The binder covers a surface of a CENP-V/GFA domain-containing protein from Alphaproteobacteria where β-strands expose hydrophobic side chains, bordered by charged residues and loops. The binder is a nanobody, and each chain is numbered sequentially rather than by an antibody scheme.

Target sequence: MKQTGRCYCGDLHYEFTGPVHSQILCHCRECRYLSGGSANASIVIAEESFQWTKGEPKTYQRSDLETPRTRFFCENCGTHICVKSPPRPGMLVLKIGSLDEHSWFKPEAAIYCCDKQEFHVIPEGIKVLDKA

Starting nanobody: QVQLQESGGGLVQPGGSLRLSCAASGSIDGFLFLGWYRQDPGKGRELVALISSLGVTKYAGSVKGRFTISRDNAKNTVYLEMSSLKPEDTAVYYCNAALGPEEERDEEFWGQGTQVTVSS

Structure prediction before any mutation:
């Protein structure tokens, strides 16, 4: 089943197919900075099932690391779309907020809760992990 | 801290089969991804198979259709069923667990490795 999404301004569009490998709420420090104080609601999919259908994203990598994550976002509106994680080659972390249809999203775990802000509430019935 | 220990490696003829096991010292229920990697001496580790917490699998093209990854959460064990083995499958096989795809300092857990040798 094909899923579609876009950035806030509409300069970037994408689609993906195939299975969702994982569904998470991530509270790590990286996610706090990049979301502006929220957890990132994300799915993990195979990179080969994903393609940009309009526009080209800008990328960001931390310059102080040997193998940084690559973060893809819209240069115009700043919407962060996805992340490539070197330890998981061939996988892509897609932030669900840019999906056209996201009502199916059911996170299985909240991760890096050691960094969770106290004002966030974790949905009942999911796993709660400090780190790994 | 979770520790991983592989077993089941050995010497096998081409066309043969092996079952690798990876026993964890604690629960594997919380790991989003468990996997098998392999490595030739002097080279980097390459992904062989992954299984997610949702049971979704991914295989390297070179092993697809011949290898099967599975997990048994009750026994805290990950398996790799290898069939139709070829000399190019010869490598040290490592079990891996990791969690946070966005965290730059995410911890990975690796076993010590088990040698698989395919030769006549």
């Amino acid at each position: 089943m094909k899923q579609t999404g876009r950035c806030y301004c509409g300069d970037l569009h994408y689609e993906f197919t195939g299975p969702v490998h994982s569904q998470i709420l991530c509270h790590c420090r990286e996610c706090r900075y990049l979301s502006g104080g929220s957890a990132n609601a994300s799915i993990v999919i195979a990179e080969e099932s994903f393609q940009w259908t309009k526009g080209e994203p800008k990328t960001y990598q931390r310059s102080d690391l040997e193998t940084p994550r690559t973060r893809f976002f819209c240069e115009n509106c700043g919407t962060h779309i996805c992340v490539k994680s070197p330890p998981r080659p061939g996988m892509l972390v897609l932030k669900i907020g840019s999906l056209d249809e996201h009502s199916w999203f059911k996170p299985e775990a909240a991760i890096y809760c050691c960094d969770k802000q106290e004002f966030h509430v974790i949905p009942e019935g999911i796993k709660v992990l400090d780190k790994a | 801290q979770v520790q991983l220990q592989e077993s089941g490696g050995g010497l096998v003829q081409p066309g043969g089969s092996l079952r690798l096991s990876c026993a964890a010292s604690g629960s594997i229920d919380g790991f989003l991804f468990l996997g098998w990697y392999r490595q030739d001496p002097g080279k980097g580790r390459e992904l062989v198979a992954l299984i997610s917490s949702l049971g979704v699998t991914k295989y390297a093209g070179s092993v697809k259709g011949r290898f099967t990854i599975s997990r048994d959460n009750a026994k805290n064990t990950v398996y790799l069923e290898m069939s139709s083995l070829k000399p190019e499958d010869t490598a040290v096989y490592y079990c891996n667990a990791a969690l946070g795809p966005e965290e730059e300092r995410d911890e990975e857990f690796w076993g010590q490795g088990t040698q698989v040798t395919v030769s006549s």

At the start, CDR1 and CDR2 meet the target around His21 and Ser22, while CDR3 runs past target Val93, Arg69 and Tyr112. All structures and binding outcomes here are computed, not measured. Each mutant is built from, and compared with, the best design so far, called the reference.

## Mutant 1: G30N, K58H

Predicted affinity rises with G30N in CDR1 and K58H in CDR2, and both are kept. Asn30, like the glycine, only grazes target Leu129. His58 stays against target Met91 but gives up the lysine's salt bridge to target Glu48, which binder Lys64 takes over. These contacts do not clearly explain the gain.

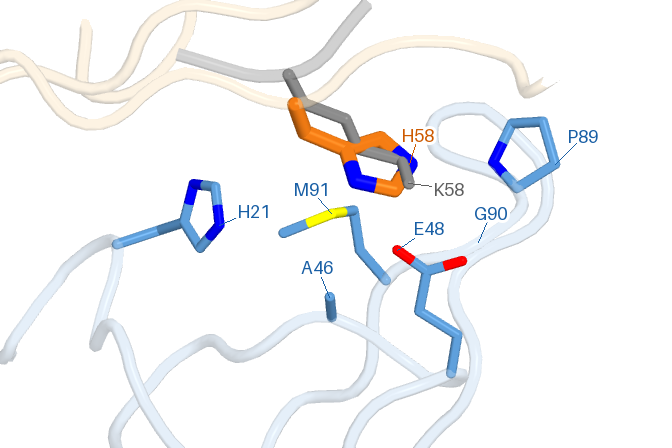
K58H near target Glu48 and Met91, with the old side chain gray, the new one orange and target residues blue. In every panel, a dashed line is a polar contact in that particular model; the text goes by what most predictions agree on, which may be fewer bonds.

## Mutant 2: L54Y, V56L, P101E

Combining L54Y and V56L in CDR2 with P101E in CDR3 gives a much poorer predicted binder. Tyr54 adds a hydrogen bond to target Glu108, while Leu56 loses target Pro19. Glu101 forms a salt bridge with target Arg88 but leaves Ile24. Placing a charge against target Val93 may cost more in lost hydration than the bridge repays.

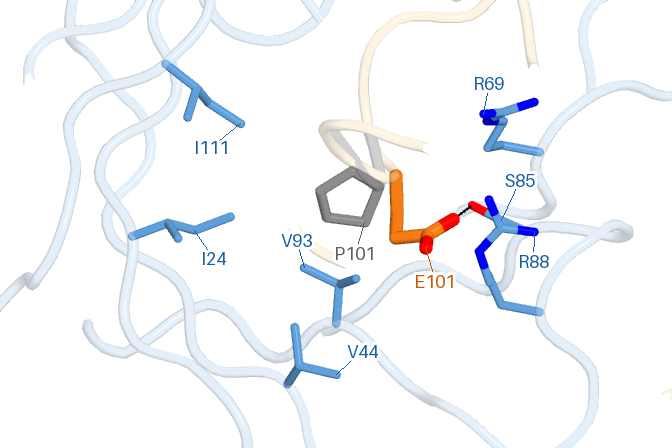
P101E among target Ile24, Ser85, Arg88 and Val93.

## Mutant 3: G100W, P101M, E103S

The CDR3 mutant G100W, P101M, E103S outperforms the reference in silico and replaces it. Where glycine made little contact, Trp100 covers target Ser22, Ile24, Val44 and Ile111. Met101 keeps the proline's backbone hydrogen bonds and lies against target Val44, Arg88, Met91 and Val93. Ser103 hydrogen-bonds to target Glu30, where glutamate had put like charges together. Hydrophobic burial and reduced repulsion are both plausible causes, though their shares cannot be separated.

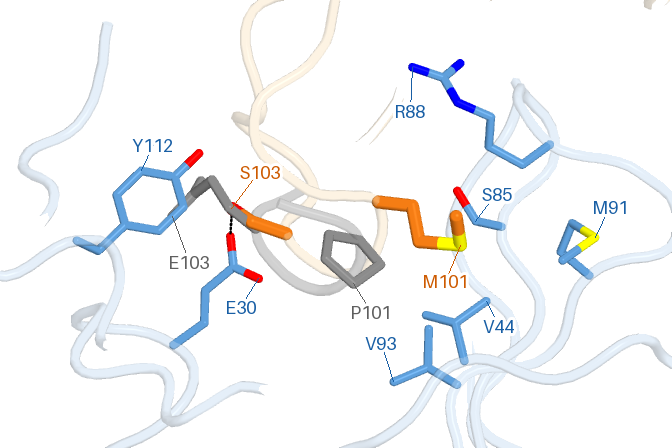
P101M and E103S with target Glu30, Val44, Met91 and Val93.

## Mutant 4: D29Y, S52L

With D29Y in CDR1 and S52L in CDR2, predicted affinity falls sharply. Tyr29 retains the backbone hydrogen bond to target Lys127 and adds packing there. Leu52 lacks the hydroxyl that bonded to the backbone of target His21, and binder Phe33 slips off target His21 and Ser22. This strand edge probably suits a small polar partner.

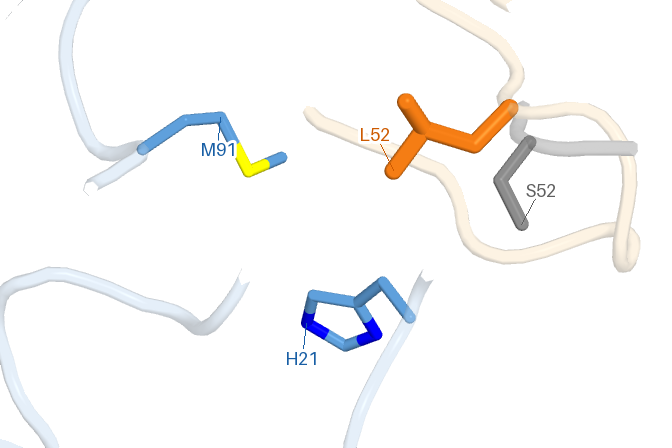
S52L beside target His21 and Met91.

## Mutant 5: L54N, E104D

L54N with E104D underperforms in silico. Asn54 trades packing against target Glu108 for a hydrogen bond to the target His21 backbone. The shorter Asp104 switches its salt bridge from target Arg69 to Arg71, loses Pro68 and brings its charge near Glu30. Reduced packing at either position could be responsible.

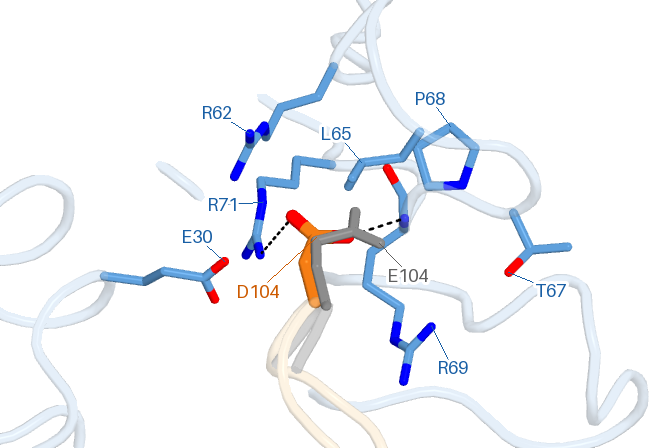
E104D with target Glu30, Pro68, Arg69 and Arg71.

## Mutant 6: F33Y, L99W

F33Y in CDR1 and L99W in CDR3 make a far poorer predicted binder. Tyr33 hydrogen-bonds to target Ser22 instead of resting against it. Trp99 leaves the leucine's site on target Ile111, Tyr112 and Lys131 for Leu129 and Ala132, and binder Trp100 loses target Ser22. The larger side chains may disturb the fit around Trp100.

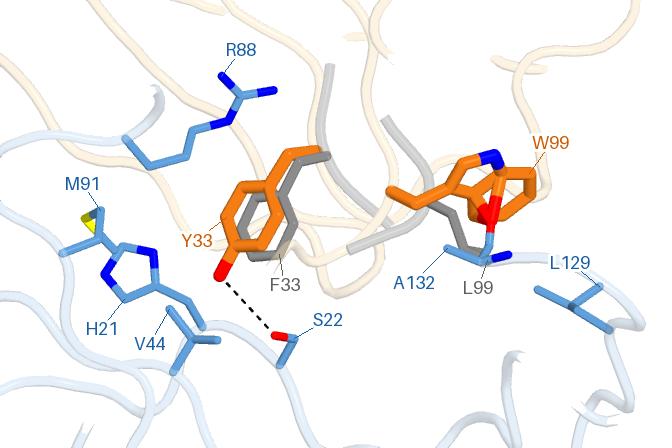
F33Y and L99W with target Ser22, Val44, Leu129 and Ala132.

## Mutant 7: D29L, L32V

The CDR1 mutations D29L and L32V leave predicted affinity essentially unchanged, so the reference stays. Position 29 bonds to target Lys127 through its backbone, which leucine can do too. Val32 makes firmer contact with target Ile24, perhaps offset by binder Phe33 losing target His21 and Ser22.

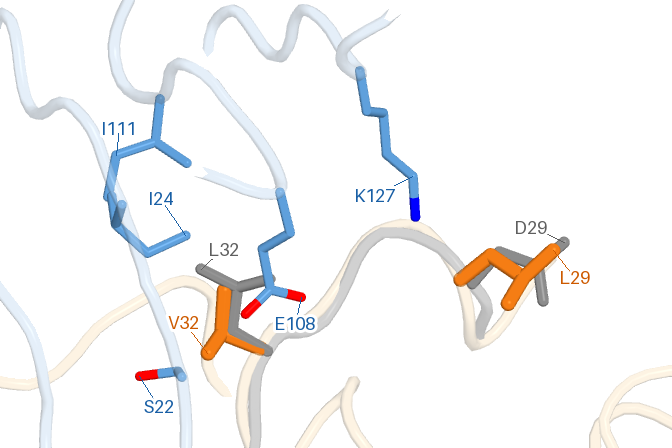
L32V and D29L near target Ile24 and Lys127.

## Mutant 8: L54W, S103N, E104I

When L54W, S103N and E104I are combined, predicted affinity falls steeply. Trp54 gains contact with target Gln23 and Lys106. However, Asn103 loses the serine's hydrogen bond to target Glu30, and Ile104 cannot reproduce the glutamate's salt bridge and hydrogen bond with target Arg69. These polar losses probably outweigh the added surface.

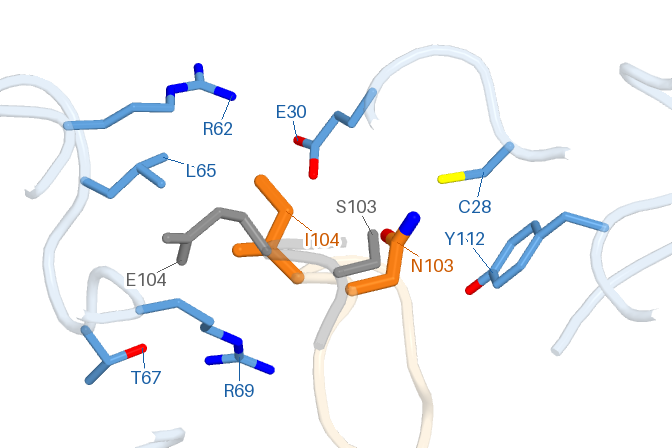
E104I and S103N with target Glu30, Leu65, Arg69 and Tyr112.

## Mutant 9: L99Q, S103Q, D106E

The mutant carrying L99Q, S103Q and D106E is a poorer predicted binder. Gln99 abandons target Ile111, Tyr112 and Lys131 for Ala132, and Gln103 no longer bonds to target Glu30. Glu106 exchanges a hydrogen bond to target Tyr112 for salt bridges with Arg69 and Arg88, while binder Tyr37 and Asn96 lose their bonds to that same Arg88. New salt bridges can thus come at the expense of existing partners.

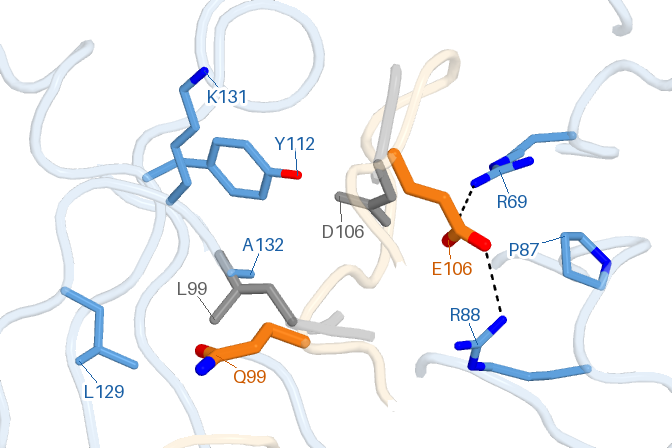
L99Q and D106E with target Arg69, Arg88, Tyr112 and Ala132.

## Mutant 10: H58K, S103E

H58K and S103E restore starting residues, and this mutant greatly underperforms in silico. Lys58 regains its salt bridge with target Glu48, but Glu103 replaces a hydrogen bond to target Glu30 with a nearby like charge. Repulsion is a likely contributor, although Lys58 may share the cost.

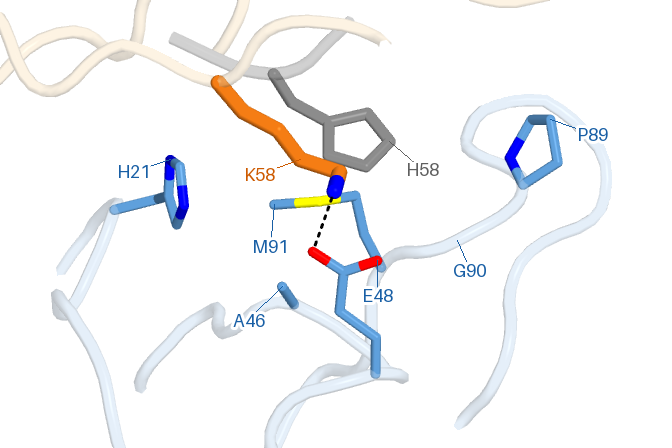
H58K beside target Ala46, Glu48 and Met91.

## Mutant 11: F31P, S103N

F31P together with S103N yields a much poorer predicted binder. Phe31 only brushed target Ala132, but proline may reshape CDR1, since binder Asp29 and Asn30 lose target Lys127 and Leu129. Asn103 settles against target Cys28 and Tyr112 without bonding to Glu30, a bond that every larger residue tried here lacks.

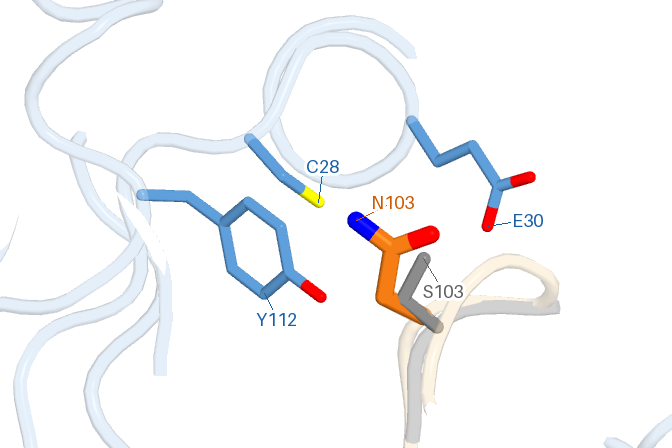
S103N among target Cys28, Glu30 and Tyr112.

## Mutant 12: M101I, R105Y

With M101I and R105Y in CDR3, predicted affinity rises, and this mutant becomes the reference. Ile101 keeps target Val44 and Arg88 but loses the methionine's other packing and backbone hydrogen bonds. Tyr105 removes a positive charge beside target Arg62, hydrogen-bonds to that arginine and rests against target Glu30. The contacts point toward Tyr105 as the source of the gain, but neither mutation is tested alone.

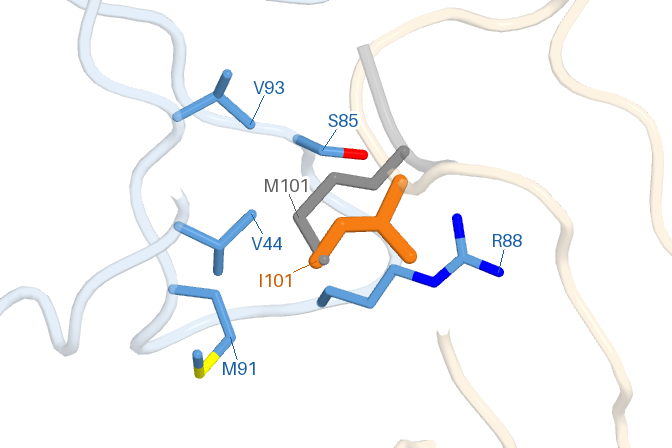
M101I with target Val44, Arg88, Met91 and Val93.

## Mutant 13: S53P, V56A, D106I

S53P, V56A and D106I together underperform by a wide margin in silico. Pro53 loses the serine's hydrogen bond to target Glu108, Ala56 no longer reaches target Pro19, and Ile106 touches target Tyr112 without the aspartate's hydrogen bond. Any of these losses could matter.

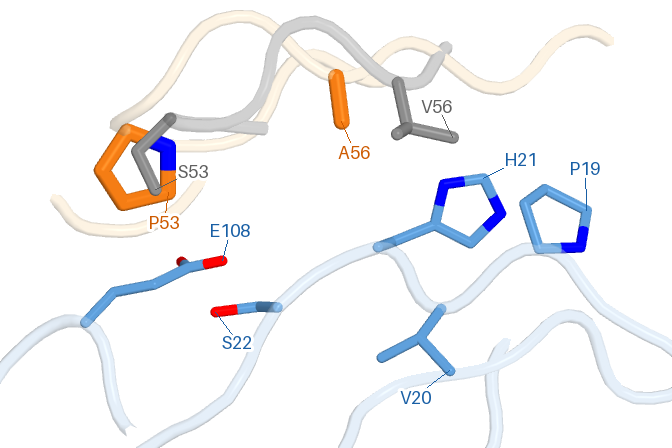
V56A and S53P near target Pro19, His21 and Glu108.

## Mutant 14: E102D, Y105F

After E102D and Y105F, predicted affinity falls far below that of the reference. Asp102 keeps the glutamate's partners, including salt bridges to target Arg71 and Lys95, so its contacts reveal no penalty. Phe105 loses the hydroxyl bond to target Arg62 and the contact with Glu30. That loss, or less favorable geometry for the shorter acid, may explain why such conservative changes cost so much.

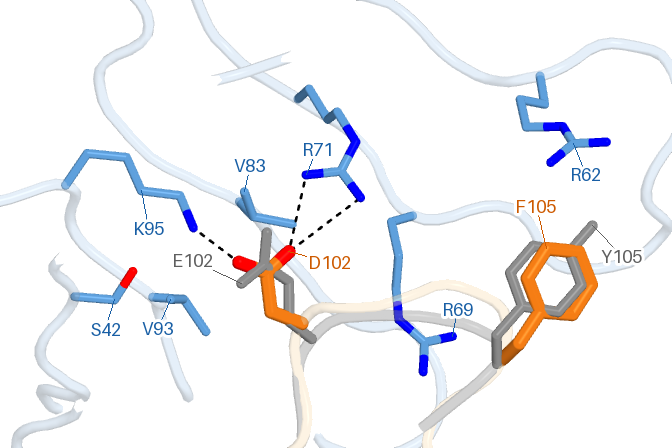
E102D and Y105F with target Arg62, Arg71 and Lys95.

## Mutant 15: L99P, W100G

L99P with W100G is a far poorer predicted binder. Leu99 and Trp100 together covered target Ser22, Ile24, Val44, Val93, Ile111, Tyr112 and Leu129, whereas their replacements reach only Ala132. Binder Leu32 picks up target Ile24 and Ile111, but apparently cannot make up the lost burial.

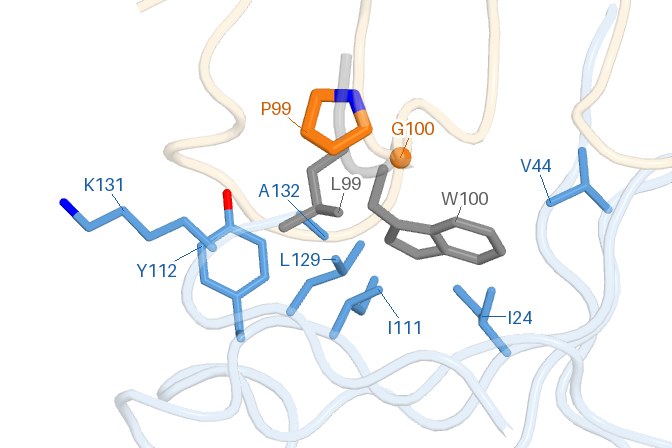
W100G and L99P with target Ile24, Val44, Ile111 and Ala132.

## The resulting design

Mutant 12 is the best overall and a far better predicted binder than the starting nanobody, with a confidently modelled interface. It carries G30N, K58H, G100W, P101I, E103S and R105Y.

Final sequence: QVQLQESGGGLVQPGGSLRLSCAASGSIDNFLFLGWYRQDPGKGRELVALISSLGVTHYAGSVKGRFTISRDNAKNTVYLEMSSLKPEDTAVYYCNAALWIESEYDEEFWGQGTQVTVSS

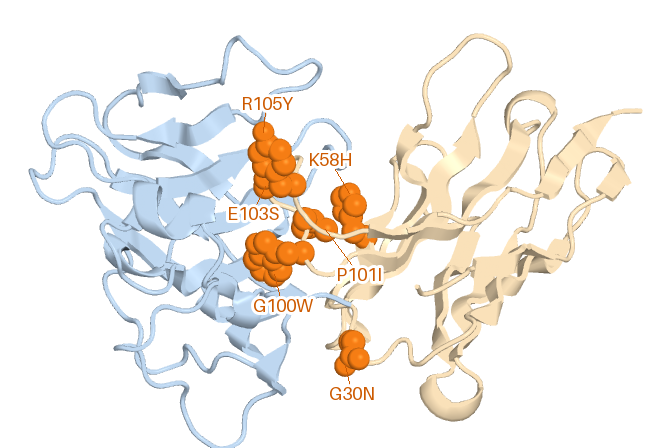
The final complex, with the target pale blue, the binder pale orange and side chains that differ from the start as orange spheres.

Because the mutations come in groups, preferences at single positions are inferences. The predictions favor a CDR3 that covers the target's hydrophobic strands with Leu99, a large aromatic at 100 and a nonpolar residue such as isoleucine or methionine at 101. The rest of the loop should match the polar border: Glu102 for target Arg71 and Lys95, a small hydroxyl at 103 for Glu30, Glu104 for Arg69, Tyr105 for Arg62 and Asp106 for Tyr112.

Around target His21 and Glu108, the predictions favor keeping binder Phe33, Leu54, Val56 and the hydrogen-bonding serines at 52 and 53. They disfavor a charge at 101, larger residues at 103, a positive charge facing target Arg62, and proline at 31, 53 or 99. Above all, they argue against buying a new salt bridge with established packing or hydrogen bonds.